The binder covers a patch of strands and loops on a Rieske domain-containing protein from Bacteroidota, a surface that mixes hydrophobic and charged side chains.

Target sequence: MFYVTYNMINMKYIKVLPLLILFLSCKKTDNFPEYPVVLEFNITAAAPELAALNSYKEFTKPANINQRLGLGGILIFHTVEDKFYAFDMACPYEVKAETKVHCNNLGVVVCDSCRSQFYVGDGTGFVQKGQSKNPLKKYTVYYDASRGNILVTN

The starting design is an 85-residue minibinder with two helices: QLRRLRREVRILLRQLRRLLQELRQAYERQEQQQQQQQQSQQQRQQTRQQIQRLEQEVEEIQQQIVQLGQQIIEVRRRLRRQQQQ

The two are predicted to dock like this:
């Protein structure tokens, strides 16, 4: 039964099938490369500025051989709700290690090249202004409040 | 006092989220108006004015969130001193 139907539609539908595959393959892709992220430190010892609310620190060079900082480096933000969030510093529009974003004192993060703006003060990294269609790349943060330790991973 | 400050933070964050959605919609309208080329100059100017107002309101709320963070830290510092007495 299936063979008869298949044979009757072969040539004309073969041309249509590639177009259908193209439609199924035409999906929105965020091709942000997945580089390893391993960043662990004690706030008091290595990043005391992160103790304040609405504070941030940018990590662009590994401090030891065990650190992995994703594509462009790691931005950590300490929100007013007392939570830590981590984002890749490579602009999600440009997607190049050398094209970085930088945070300001309002929690607005700006790309050096395309000038897209992202808000991290609420922990989201969503686009506030500009050409980027994607938010900042976000990583998992484990915070041990009793010891003051942060671990960022992907 | 700490509960009140945390409530104010939640209110401001909710307002900020709403304003950012409105701002995104205004940018989208601006982009559509530029692509159509048939929109009047009055409509384009009204959209620009709306965007400027929304941008100012967003920045003001972001500044207030920073200020509330400073107040929360100060209240926490006072509470720690009281517990040590």
């Amino acid at each position: 039964m299936f063979y008869v139907t298949y044979n009757m539609i072969n040539m004309k539908y073969i041309k249509v099938l590639p177009l259908l595959i193209l439609f199924l393959s035409c999906k929105k892709t965020d091709n942000f490369p997945e580089y390893p992220v391993v960043l662990e430190f004690n706030i008091t010892a290595a990043a005391p500025e992160l103790a304040a609310l609405n504070s941030y620190k940018e990590f662009t060079k590994p401090a030891n051989i065990n650190q992995r900082l994703g594509l462009g480096g790691i931005l950590i933000f300490h929100t007013v709700e007392d939570k830590f969030y981590a984002f890749d510093m490579a602009c999600p529009y440009e997607v190049k290690a050398e094209t970085k974003v930088h945070c300001n004192n309002l929690g607005v993060v700006v790309c050096d090249s395309c000038r897209s703006q992202f808000y991290v003060g609420d922990g989201t990294g969503f686009v506030q202004k500009g050409q980027s269609k994607n938010p900042l790349k976000k990583y998992t943060v484990y915070y041990d409040a009793s010891r003051g330790n942060i671990l960022v991973t992907n | 006092q700490l509960r009140r400050l945390r409530r104010e933070v939640r209110i401001l964050l909710r307002q900020l989220r709403r304003l950012l959605q409105e701002l995104r919609q205004a940018y989208e309208r601006q982009e559509q108006q530029q692509q159509q080329q048939q929109q009047s100059q009055q409509q384009r100017q009204q959209t620009r004015q709306q965007i400027q107002r929304l941008e100012q309101e967003v920045e003001e709320i972001q500044q207030q969130i920073v200020q509330l963070g400073q107040q929360i830290i100060e209240v926490r510092r006072r509470l720690r001193r009281q517990q040590q007495q």

Every structure and outcome here is computed, and no affinity has been measured. Each mutant is made from the running best and compared with it. Edited residues belong to the binder, and the partners they touch belong to the target.

Glu55, on helix 2, forms a salt bridge with target Lys129, while Leu12 and Val75 make no steady contact. Does Leu12Asn+Glu55Gln+Val75Ala hold on as well as the start? No, it is predicted to hold less well. Neutral Gln55 only grazes Lys129, and contacts with target Asn54 vanish, but no single edit can be blamed.

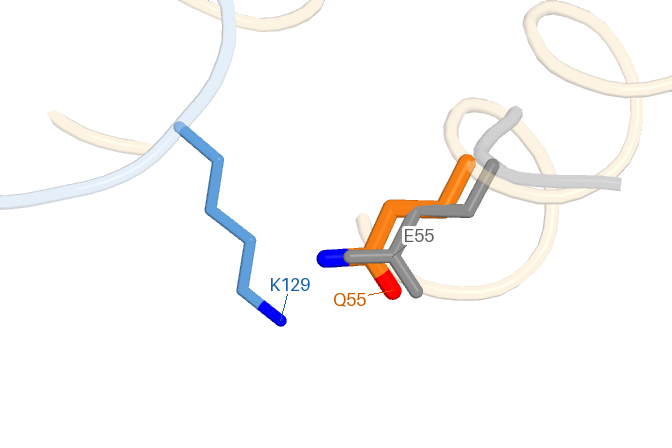
Glu55Gln beside Lys129, with the old side chain gray, the new one orange and target residues blue. Throughout, dashed lines are the polar contacts of just the one model drawn; the text counts only contacts that most of the models share.

Leu23 brushes Gln128, Gly69 lies against Leu53, Asn54 and Val80, and Arg76 pairs with Asp82. Would Leu23Ser+Gly69Ile+Arg76His bind less well? Yes, far less well in the model, which finds no reliable placement for the binder. Isoleucine may not fit where glycine sat so close.

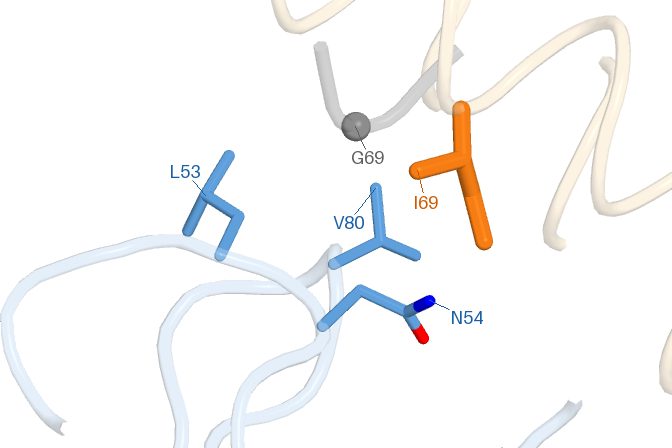
Gly69Ile with target Leu53, Asn54 and Val80.

Gln52 and Ile61 sit outside the interface, while Glu55 pairs with Lys129. How would Gln52Glu+Glu55Gln+Ile61Val change the interaction? It is expected to weaken it. The salt bridge goes with nothing gained, a plausible but unproven cause.

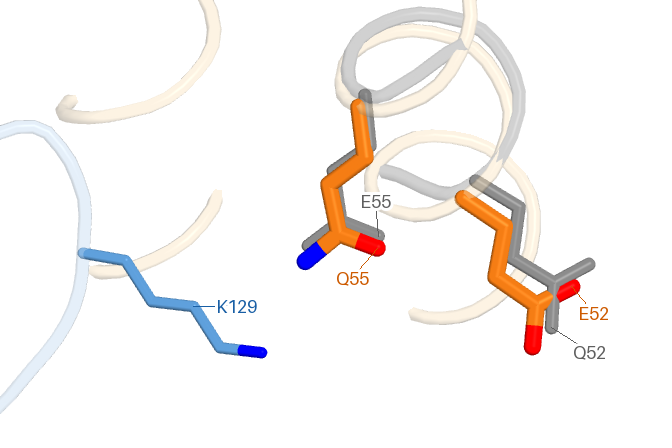
Glu55Gln and Gln52Glu with target Lys129.

Arg17 pairs with Asp122, Gly69 skims the surface, and Ile73 rests on Leu53. Does Arg17Asn+Gly69Phe+Ile73Leu hurt or help? It hurts predicted binding badly, leaving no trustworthy pose. A second bulky replacement for Gly69 strengthens the suspicion of crowding.

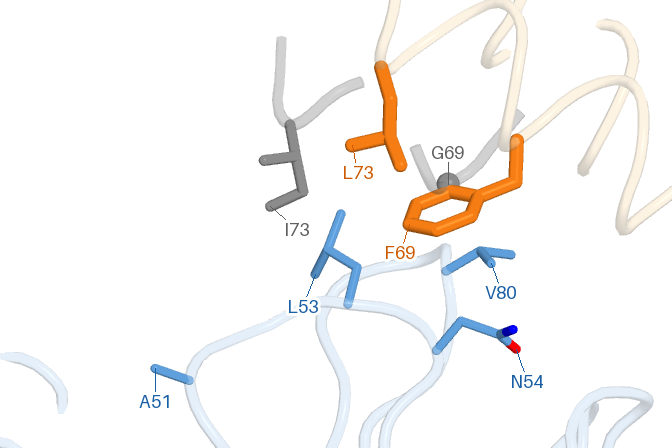
Gly69Phe and Ile73Leu with target Leu53, Asn54 and Val80.

Gln38, in the binder's loop, has no partner, Glu55 pairs with Lys129, and Gln63 lies on Leu106. What happens to predicted affinity with Gln38Gly+Glu55Gln+Gln63Ile? It rises, and this mutant becomes the running best. Ile63 plausibly gives Leu106 a better hydrophobic partner, though the loop glycine may contribute. The Lys129 salt bridge is lost again, so it appears dispensable.

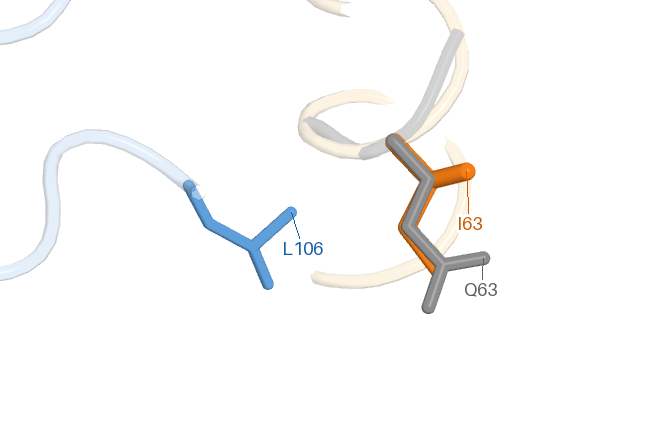
Gln63Ile with target Leu106.

On helix 1, Leu16 meets Tyr119, Tyr27 meets Lys129, and Arg24 has no steady partner. What does Leu16Val+Arg24His+Tyr27Met mean for binding? Predicted binding is enhanced, and these edits are carried forward too. Val16 and Met27 keep the same partners, while binder Leu20 gains Tyr119 and Gln55 hydrogen-bonds to the backbone of Gln128. Smaller side chains may let the helices settle more snugly.

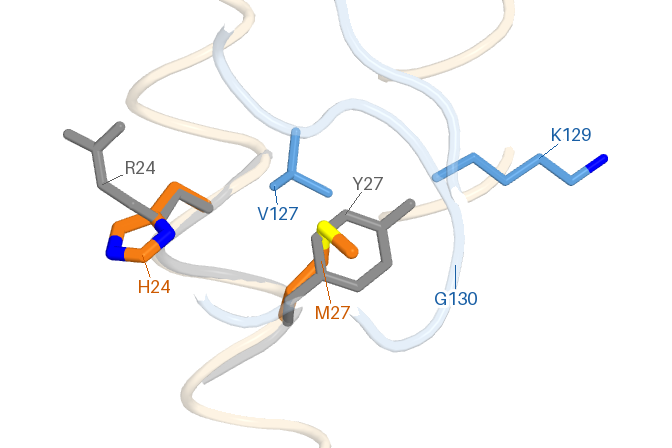
Tyr27Met and Arg24His with target Val127, Lys129 and Gly130, the old binder laid onto the new pose.

Gln15, Gln25 and Gln32 make no lasting target contact. Does Gln15Glu+Gln25Arg+Gln32Arg hold on as well as before? Yes, about as well in the model, so the running best stays. The new charges find no partners either.

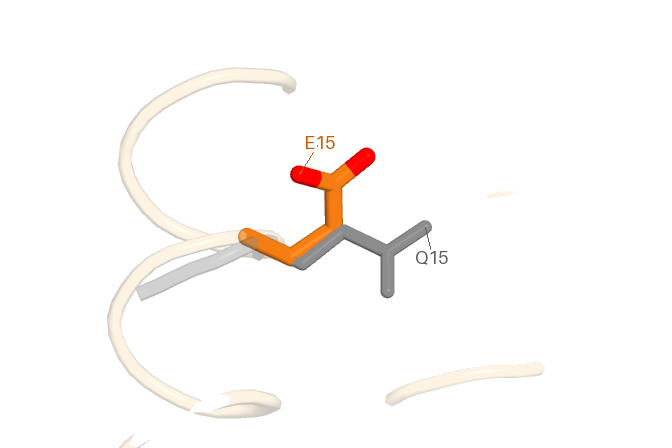
Gln15Glu, with no target residue close enough to draw.

Gln62 lies on Tyr119 and hydrogen-bonds to Gln128, Ile65 covers Val80, and Ile72 covers Leu53. Would Gln62Arg+Ile65Leu+Ile72Ala bind less well? Yes, predicted binding is far weaker, and the binder shifts. Leu65 keeps Val80, but Arg62 loses both partners and Ala72 loses Leu53. Arginine may be too long for its niche and alanine too short.

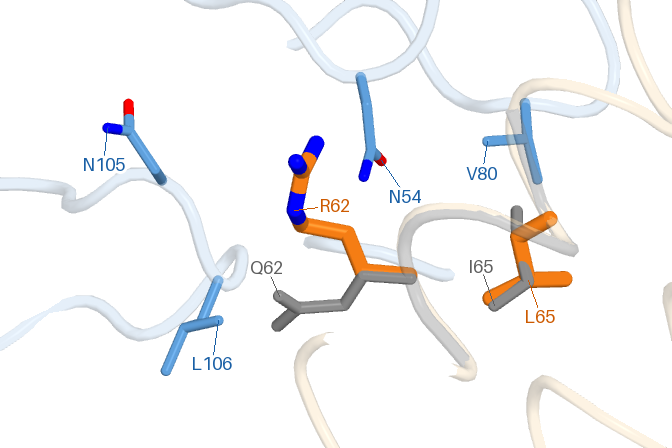
Gln62Arg and Ile65Leu with target Asn54, Val80, Asn105 and Leu106, the old binder laid onto the new pose.

Gln50, Glu60 and Ile61 lie off the interface. How would Gln50Glu+Glu60Gln+Ile61Val change the interaction? It likely wouldn't, by the prediction, and the edits are not kept. The replacements also stay clear of the target.

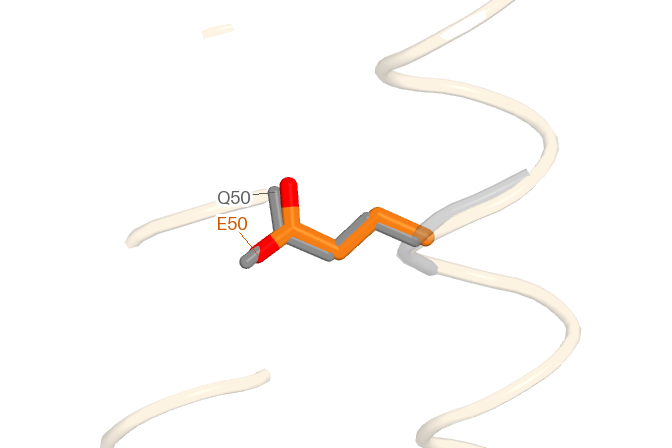
Gln50Glu, with no target residue close enough to draw and the old binder laid onto the new pose.

Val58 brushes Gln128, while Gln21 and Glu60 have no partners. Does Gln21Arg+Val58Ile+Glu60Gln hurt or help? Neither, in the model, so the running best stands. Ile58 still only grazes Gln128. Binder His24 gains Phe126 and Val127 as Leu20 and Met27 each lose a contact, perhaps an even trade.

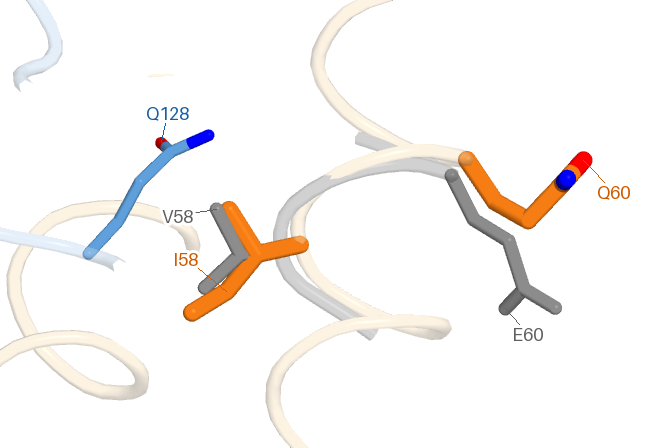
Val58Ile and Glu60Gln with target Gln128.

Leu20 nestles against Tyr119, Phe126 and Gln128, Glu31 pairs with Lys133, and Glu22 is free. What happens to predicted affinity with Leu20Met+Glu22Gln+Glu31Asp? It holds steady, and nothing is carried forward. Met20 loses Tyr119 but keeps the other two, and Asp31 retains the salt bridge, so similar chemistry seems sufficient.

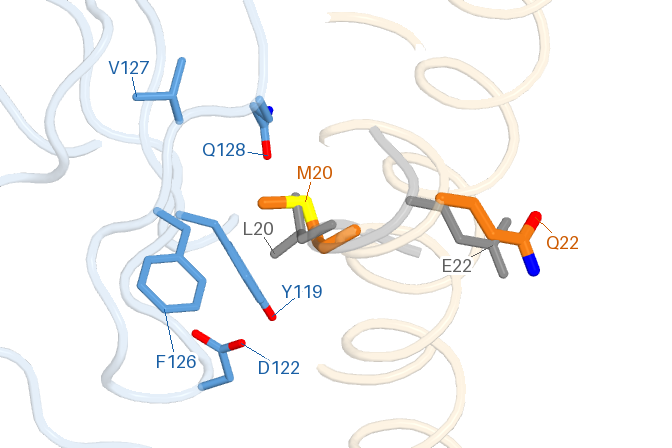
Leu20Met and Glu22Gln with target Tyr119, Phe126 and Gln128.

Arg17 now lies along Thr124 and Phe126, Met27 touches Lys129, and Arg76 pairs with Asp82. What does Arg17Gln+Met27Phe+Arg76Gln mean for binding? Predicted binding is essentially unaltered, leaving the running best in place. Gln17 keeps Thr124, Phe27 moves to Gln128, and Gln76 gives up the salt bridge, which therefore looks optional.

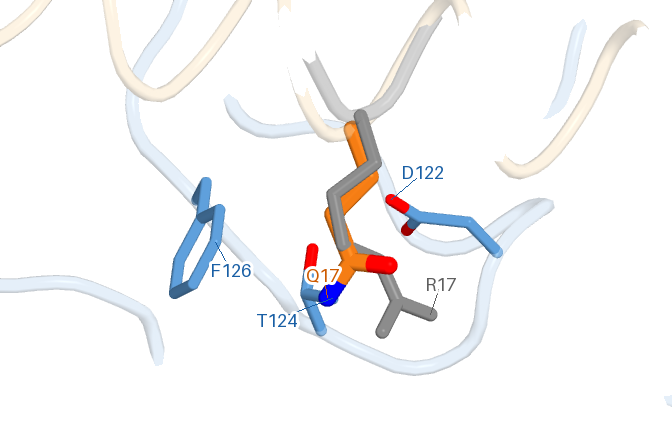
Arg17Gln with target Asp122, Thr124 and Phe126.

Leu13 touches Glu81 and Asp122, Gln55 bonds to the Gln128 backbone, and Val66 rests on Leu106. Does Leu13His+Gln55Trp+Val66Ala hold on as well as before? No, it is predicted to hold less well. His13 adds hydrogen bonds to Glu81 and Gly121, and Trp55 keeps its bond and gains Lys129, but Ala66 hardly reaches Leu106. Lost hydrophobic packing may outweigh those gains.

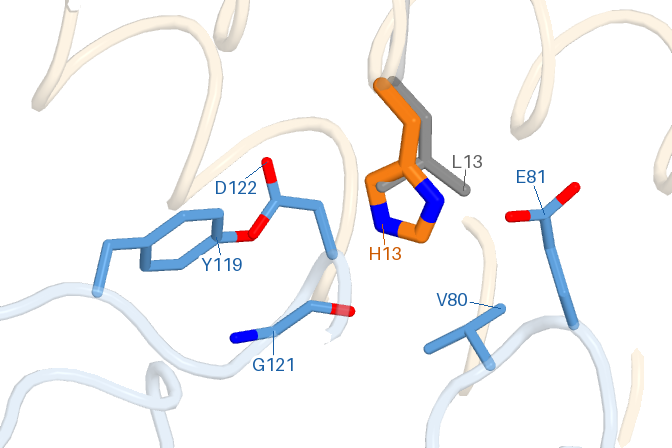
Leu13His with target Glu81, Gly121 and Asp122.

Met27 meets Lys129, Val58 skims Gln128, and Ile73 covers Leu53. Would Met27Leu+Val58Leu+Ile73Val bind less well? No, about as well in the model, and the running best remains. Leu27 loses contact, but Leu58 settles onto Gln128 and Val73 keeps Leu53, so these modest swaps may balance.

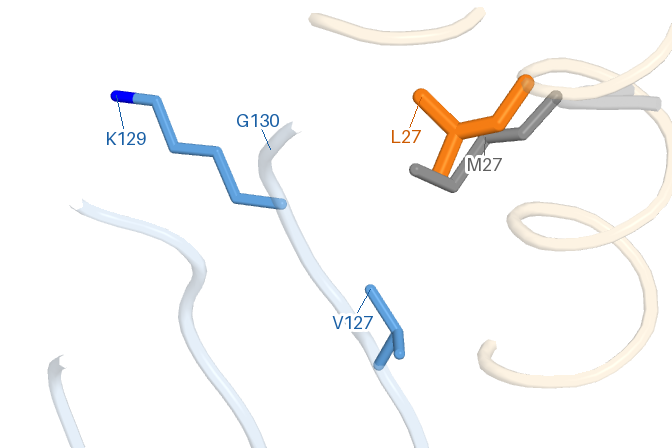
Met27Leu with target Val127, Lys129 and Gly130.

Leu23 lies against Gln128, Ile65 against Val80, and Val66 against Leu106. How would Leu23Phe+Ile65Tyr+Val66Ala change the interaction? It is expected to weaken it greatly. Phe23 spreads across Val127 to Lys129, and Tyr65 bonds to the backbones of Val80 and Gly121. However, Ala66 again falls short of Leu106, and binder Ile72 loses Leu53. The large tyrosine may nudge helix 2 out of place.

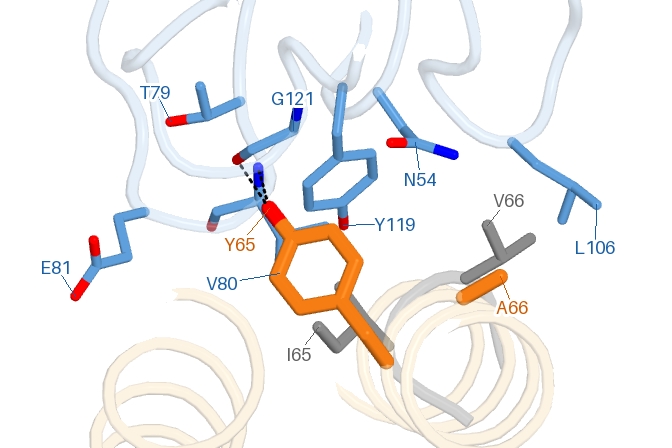
Ile65Tyr and Val66Ala with target Val80, Leu106 and Gly121.

Leu13 touches Glu81 and Asp122, Arg17 touches Thr124 and Phe126, and Ile73 touches Leu53. Does Leu13Val+Arg17Phe+Ile73Leu hurt or help? Neither, as modelled, so the edits are dropped. All three replacements keep their partners. With Leu73 tolerated and Arg17 replaceable, Gly69Phe looks the likeliest cause of the earlier lost pose.

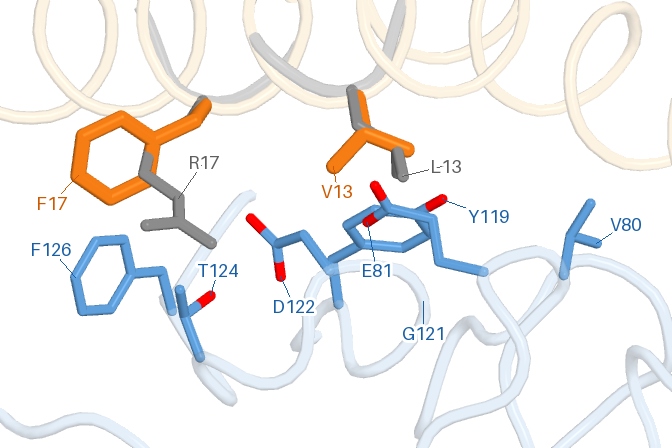
Leu13Val and Arg17Phe with target Glu81, Asp122, Thr124 and Phe126.

Leu13 rests on Glu81 and Asp122, Leu23 rests on Gln128, and Val58 grazes it. What happens to predicted affinity with Leu13Gly+Leu23Tyr+Val58Thr? It holds steady, and the running best is unchanged. Gly13 loses both contacts and Thr58 stays marginal, while Tyr23 covers Val127 to Lys129 and bonds to the Gly130 backbone, possibly compensating.

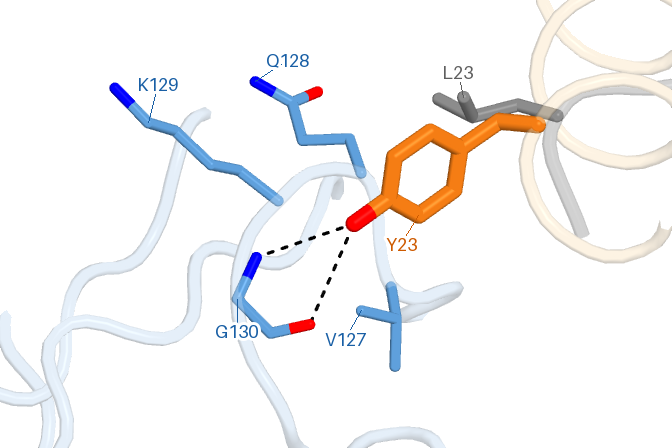
Leu23Tyr with target Val127, Gln128, Lys129 and Gly130.

The overall best carries Leu16Val+Arg24His+Tyr27Met+Gln38Gly+Glu55Gln+Gln63Ile and is predicted to bind far better than the start, with a confidently modelled interface.

Its sequence is: QLRRLRREVRILLRQVRRLLQELHQAMERQEQQQQQQGQSQQQRQQTRQQIQRLQQEVEEIQIQIVQLGQQIIEVRRRLRRQQQQ

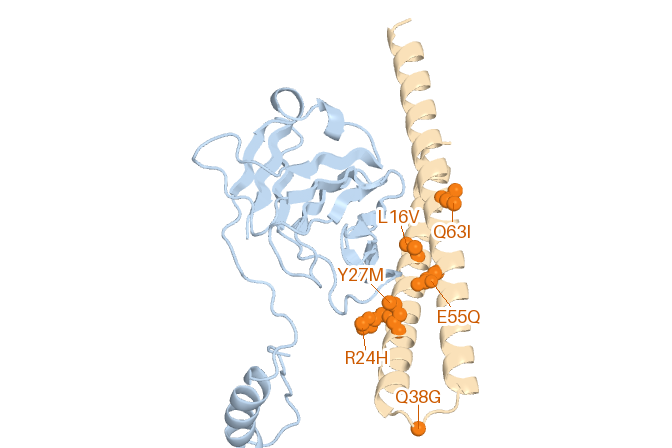
The final complex, with the target pale blue, the binder pale orange and the changed side chains as orange spheres.

The predictions favor a close-fitting, largely hydrophobic face on helix 2: Ile63 and Val66 against target Leu106, Ile65 against Val80, and aliphatic residues at 72 and 73 against Leu53, with glycine at 69. Binder Gln62 supplies a neutral polar side chain that meets Tyr119 and hydrogen-bonds to Gln128. On helix 1, they favor moderate hydrophobic side chains at 16 and 20 over the target's Tyr119 and Phe126 patch. Binder positions 13, 17, 27 and 58 accept variety, and the salt bridges to Lys129 and Asp82 seem expendable.

Since edits always came in groups, the cautions are inferences. The predictions argue against bulk at binder position 69, alanine at 66 or 72, arginine at 62 and tyrosine at 65. New hydrogen bonds do not appear to repay lost packing along helix 2.